The starting design is an 82-residue minibinder that sets its first two helices against an HTH HARE-type domain-containing protein from Planctomycetota. All structures and binding outcomes here are computed, not measured.

Target sequence: MPIIDSILAACREVLEMEGDPQSPYWLASQMMEMKMWRASEHDVRAALENDIELRGGQSLFVKIGDDEWALRSWTGS

Starting design: SLDEFYSEEEKRAALKSLVELARERFGKEVGKMIFRFFAKHGFSAEDLLEALEVVLSVPEGSSEEAERELKELFARIIRAAQ

Computed backbone of the complex, before any changes:
Amino acid sequence: MPIIDSILAACREVLEMEGDPQSPYWLASQMMEMKMWRASEHDVRAALENDIELRGGQSLFVKIGDDEWALRSWTGS
Amino acid sequence: SLDEFYSEEEKRAALKSLVELARERFGKEVGKMIFRFFAKHGFSAEDLLEALEVVLSVPEGSSEEAERELKELFARIIRAAQ
């Protein structure tokens, strides 16, 4: 599995468990503590931003405010 | 021990199910409390089963009681790890 996809999969799992928007710093910390994947804050931010750029509205992620990320499913439709 | 019979992936799936159940029964804050504790302190299959027993033993909607019981369990887990 490509490194970016592994980071995004970990972000999804952590966000699903947390239930609230989180910063890339928090996501990197949580995925490391959960032994899911090792990634820096910068790697997580880059992966999330790249996913939005590539997929647009098809991304599972949305940016909330300045530096918090959520699952698109939480915003309803 | 029970823990040796489960992969890390199975234990993470069990944690997710526990968090979702707690959220459904007691609300978002109880679910977050469980997730944040185990994410930070680690978890064995035994710890997850004890937490599940607490979640199932407290009446649905009794979030204050669930928080108390879970905090007591978490304190025991931390003490046992020392």
């Amino acid at each position: 599995m490509p490194i970016i996809d592994s980071i995004l999969a970990a972000c999804r799992e952590v966000l699903e468990m947390e239930g609230d928007p989180q910063s890339p710093y928090w996501l990197a910390s949580q995925m490391m503590e959960m032994k899911m994947w090792r990634a820096s804050e910068h790697d997580v931010r880059a992966a999330l931003e790249n996913d939005i750029e590539l997929r647009g509205g098809q991304s599972l992620f949305v940016k909330i405010g300045d530096d918090e990320w959520a699952l698109r499913s939480w915003t309803g439709s | 021990s029970l823990d040796e019979f489960y992969s890390e992936e199975e234990k993470r799936a069990a944690l997710k199910s526990l968090v979702e159940l707690a959220r459904e029964r007691f609300g978002k804050e109880v679910g977050k409390m469980i997730f944040r504790f185990f994410a930070k302190h680690g978890f064995s299959a035994e710890d997850l089963l004890e937490a599940l027993e607490v979640v199932l033993s407290v009446p649905e909607g009794s979030s204050e009681e669930a928080e108390r019981e879970l905090k007591e369990l978490f304190a025991r887990i931390i003490r046992a790890a020392q």

Binder L15, V19, F35, A39 and F43 cover a hydrophobic patch formed by target M17 and M34, while binder R12 lies against target M34 and M36. Salt bridges flank the patch, joining binder K16 to target E13 and E16, binder K28 and K32 to target D20, and binder R36 to target E18. Every edit is made in the binder, and each mutant is compared with its parent, the best design so far.

When K28R/F35Y/R36L is introduced into helix 2, predicted binding is weakened. The edits touch the salt bridges to target D20 and E18 and the ring that covers target M17 and M34. The mutant cannot be placed reliably, so its contacts are unknown. Leucine cannot keep a salt bridge, but any of the edits could contribute.

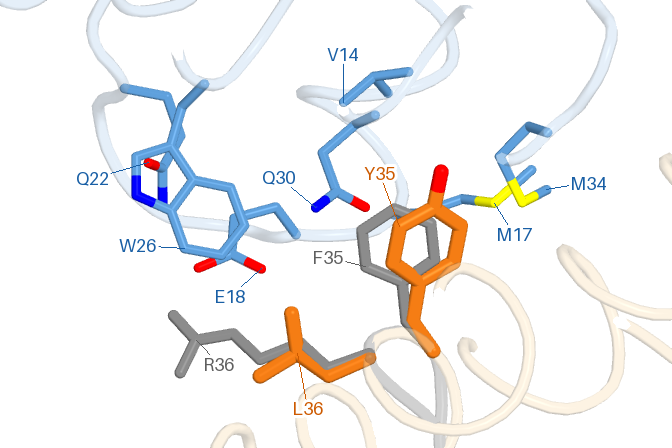
F35Y and R36L on the parent's pose near target M17, E18 and M34, with old side chains gray, new ones orange and target residues blue. These views use one predicted model apiece and draw its polar contacts as dashes; some don't hold up in repeat predictions, and the text doesn't count them.

E53R makes predicted binding no different. Neither side chain at this helix 3 position keeps contact with the target, which probably explains why reversing the charge has so little effect. The edit is not kept.

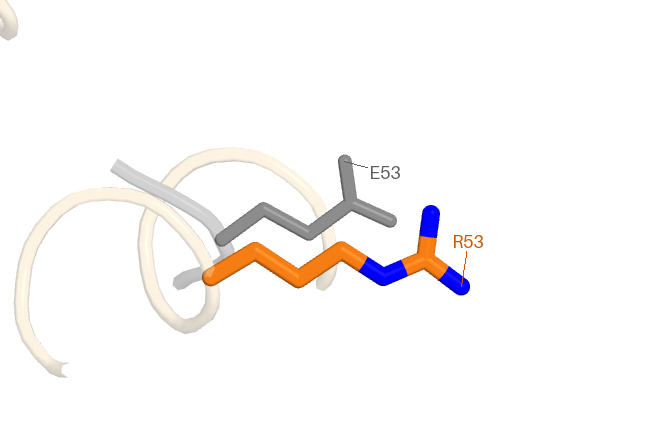
E53R, with no target residue close enough to draw.

Introduced into the parent, R23K/K28L/F43P produces a predicted loss in binding. In the parent, R23 hydrogen-bonds to the backbone of target E16 and M17, K28 holds target G19 and D20, and the loop residue F43 meets target M34. The mutant has no dependable pose. Lost polar contacts and a loop constrained by proline are both plausible causes.

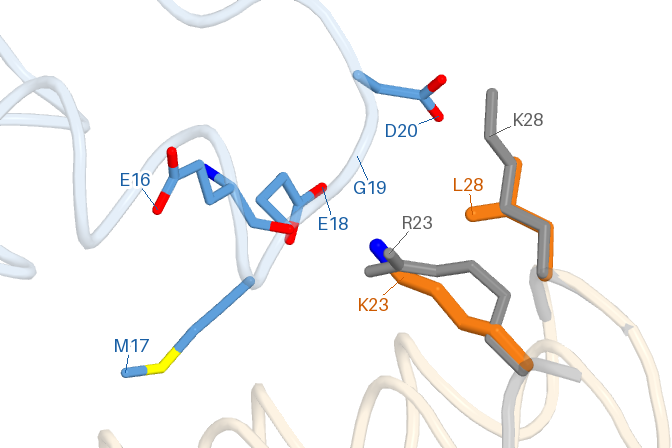
R23K and K28L on the parent's pose, beside target E16 through D20.

Carrying F35H, the modelled complex appears less stable than the parent. Binder F35 reaches from helix 2 across target M17, E18 and M34, whereas the histidine mutant finds no clear placement. A smaller, more polar ring probably covers the methionines less well.

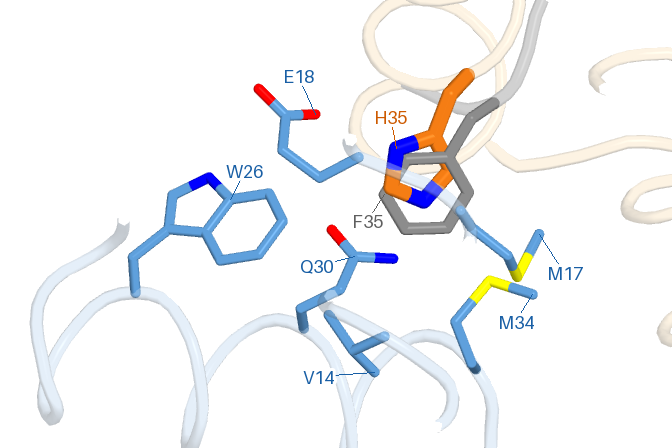
F35H among target M17, E18 and M34.

When A39K is introduced, predicted binding is weakened. The helix 2 alanine sits against target M34, and the lysine's contacts are unresolved. A long, charged side chain may fit poorly here, even with acidic target residues nearby.

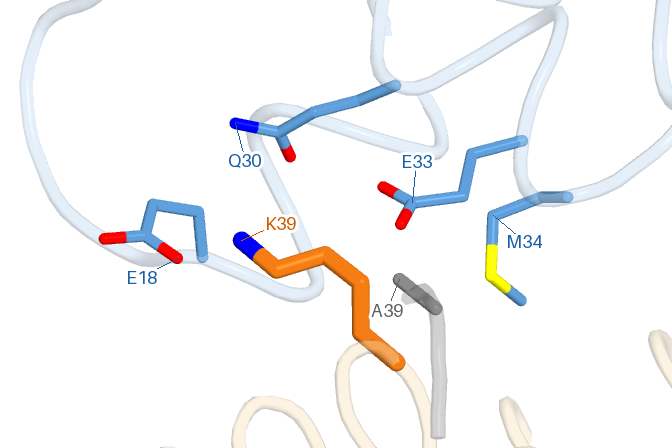
A39K near target Q30, E33 and M34.

R12H/F35Y/K40R makes predicted binding weaker. Binder R12 hydrogen-bonds to the backbone of target M34 and K35, binder F35 covers the patch, and binder K40 grazes target E33. No trustworthy pose emerges for the mutant. F35Y has now appeared in two weaker mutants, but neither isolates it.

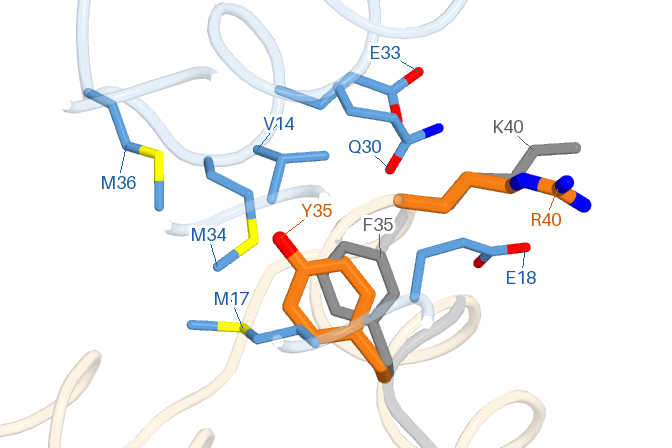
F35Y and K40R on the parent's pose near target M17, E33 and M34.

R12W produces a predicted gain in binding, and this mutant becomes the parent. The helix 1 tryptophan gives up arginine's backbone hydrogen bonds, keeps target M34 and M36, and adds target M1, P2 and M17. Broader nonpolar contact seems to outweigh the costs elsewhere: binder L15 and F43 leave target M34, binder K28 loses its hydrogen bond to target G19, and binder E29 approaches the like charge of target D20.

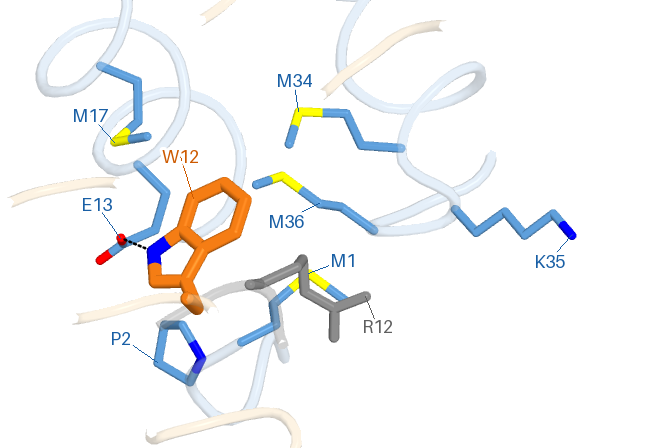
R12W among target M1, P2, M17, M34 and M36.

Carrying R36T, the modelled complex appears far less stable than the parent. Threonine is short and neutral, so it cannot replace the salt bridge to target E18. The mutant's placement is uncertain, but the result suggests that this charge pair anchors helix 2.

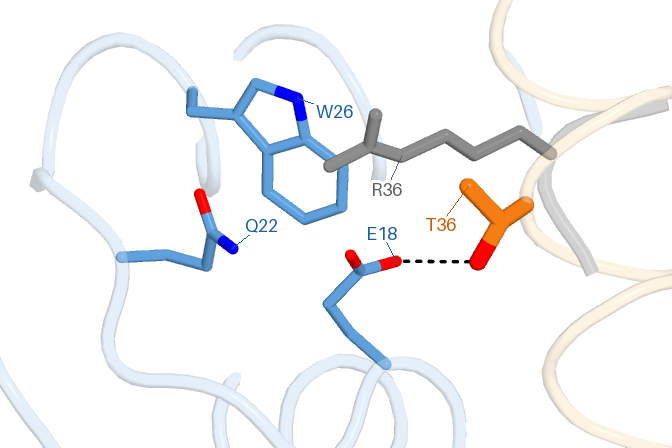
R36T near target E18, Q22 and W26.

When K16I/R23M/A39L is introduced, predicted binding is greatly weakened. The edits remove the groups that pair with target E16 and hydrogen-bond to the adjoining backbone, and they add bulk beside target M34. With no reliable structure, lost polar bonds cannot be told apart from crowding.

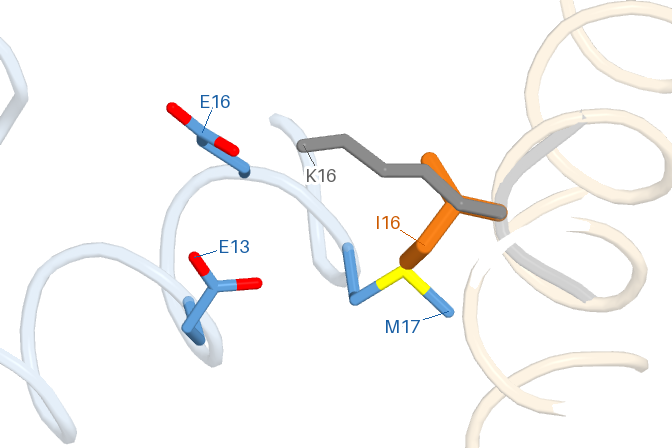
K16I on the parent's pose near target E13, E16 and M17.

E8D/L15M/K32E makes predicted binding much weaker. In the parent, E8 brushes target M1, L15 rests on target M17, and K32 pairs with target D20. The new contacts are unresolved. Placing a glutamate beside target E18 and D20 is the likeliest problem, though that edit is not tested alone.

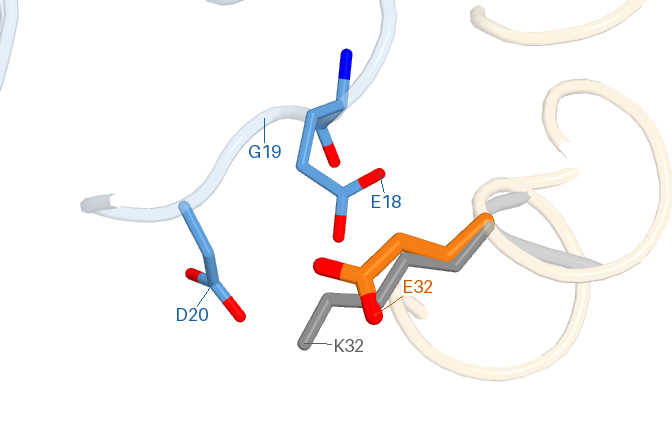
K32E on the parent's pose beside target E18, G19 and D20.

F43Y produces a large predicted gain in binding and is carried forward. The parent's loop phenylalanine has no lasting target contact, and tyrosine only skims target M1, while binder K28 loses its packing against target D20. These contacts do not explain the gain.

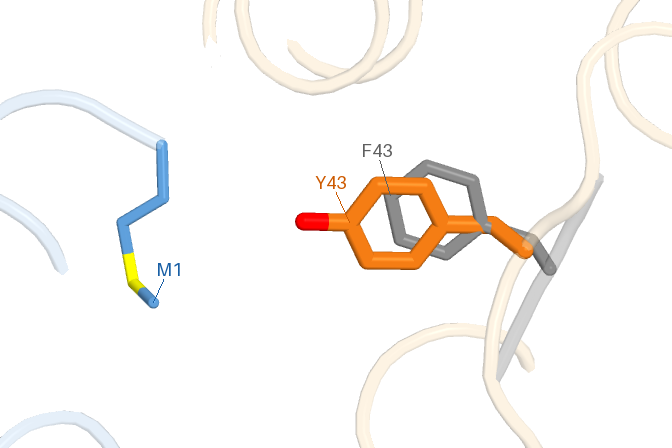
F43Y near target M1.

Carrying E9T, the modelled complex appears about as stable as the parent. On helix 1, a glancing contact with target M1 becomes a hydrogen bond to its backbone. A bond to a potentially mobile chain end may be worth little, and the parent stays.

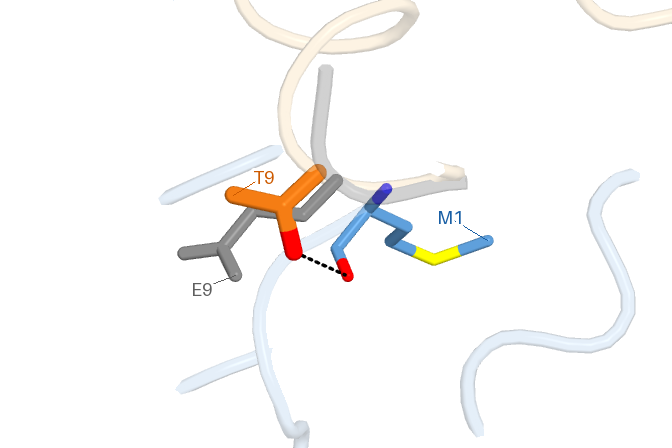
E9T beside target M1.

When L15R is introduced, predicted binding is sharply weakened. The helix 1 leucine lies against target M17, and the arginine mutant has no settled pose. Burying a large, charged group in the hydrophobic patch is the probable cost.

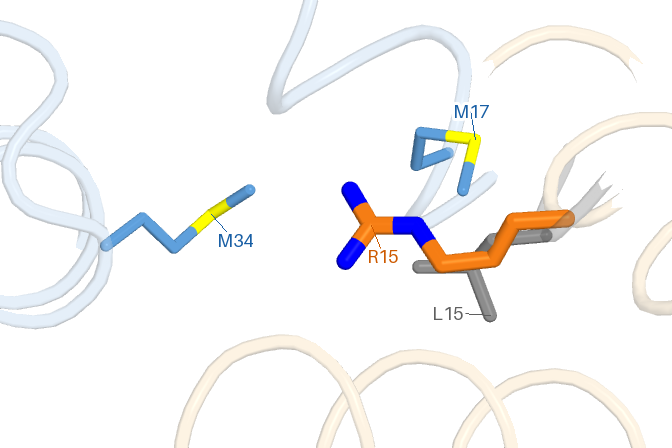
L15R near target M17 and M34.

W12R/V19I/E20L makes predicted binding stronger, and all three helix 1 edits are kept. The restored R12 lies against target M17, M34 and M36, without tryptophan's contacts to target M1, P2 and E13. Binder I19 meets target M17 more fully than valine does, and binder L20 lightly touches target E16, where glutamate has no steady contact. Binder E9, E10 and A13 now gather around target M1. In exchange, binder E8, L15 and K40 lose contacts with target M1, M17 and E33, respectively. The gain belongs to the combination and does not show that arginine beats tryptophan.

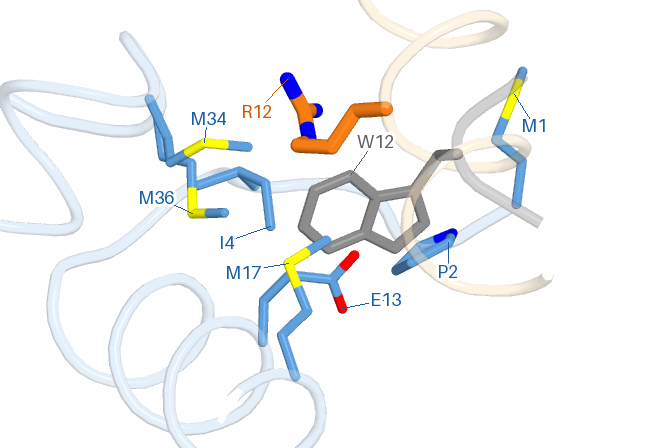
W12R among target M1, M17, M34 and M36.

R12G produces a large predicted loss in binding. Glycine has no side chain to span target M17, M34 and M36, and the mutant cannot be placed with confidence. Its flexibility may also loosen helix 1.

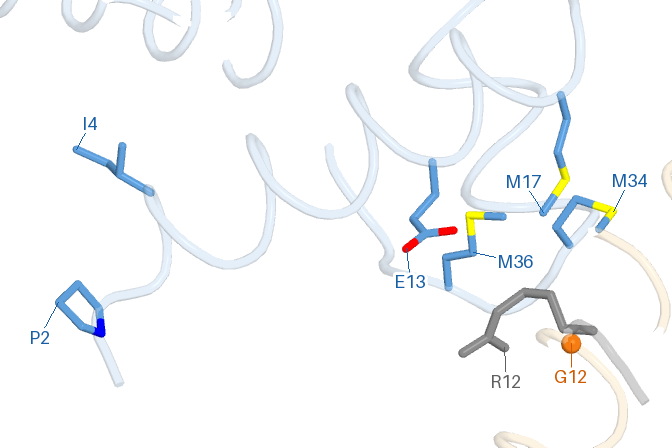
R12G near target M17, M34 and M36.

Carrying R12N, the modelled complex appears much less stable than the parent. Asparagine scarcely reaches target M17 and M34 and loses target M36, while binder E9, E10 and A13 come away from target M1. A short polar side chain seems unable to supply the packing surface of arginine or tryptophan.

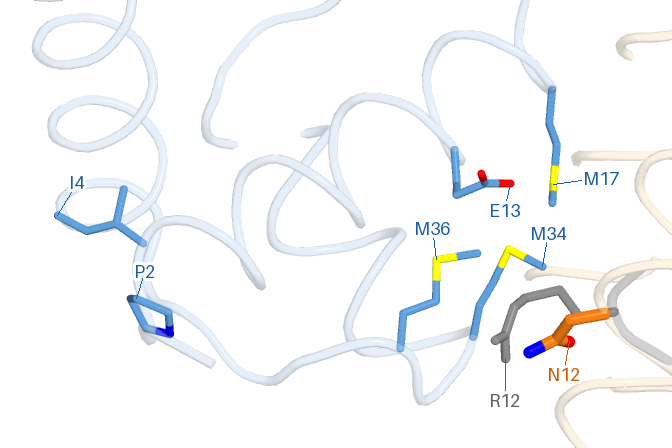
R12N near target M17, M34 and M36.

The best design overall is the starting sequence with V19I/E20L/F43Y. It is predicted to bind far better than the start, and its interface is modelled with confidence.

Final design: SLDEFYSEEEKRAALKSLILLARERFGKEVGKMIFRFFAKHGYSAEDLLEALEVVLSVPEGSSEEAERELKELFARIIRAAQ

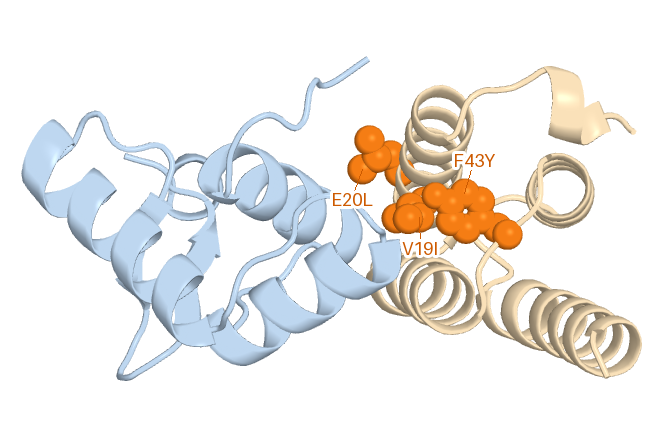
The final complex, with the target pale blue, the binder pale orange and the V19I/E20L/F43Y side chains as orange spheres.

The predictions favor a binder that covers the target's methionines and meets the surrounding acids with positive charge. Against target M17 and M34, the preferred binder set is nonpolar L15, I19 and F35, a small A39, and Y43, which rests on target M34 in the final model. Binder position 12 does best with a long or broad side chain, arginine or tryptophan, that also reaches target M36. Binder E9, E10 and A13 extend the interface to target M1.

Around that patch, the predictions favor keeping binder R36 opposite target E18. They also support binder K16 at target E13 and E16, binder R23 at the target backbone, and binder K28 and K32 at target D20, although that evidence comes only from combined edits. They disfavor positive charge at binder positions 15 and 39, histidine at 35, glycine or a short polar residue at 12, and probably an acid facing target E18 and D20.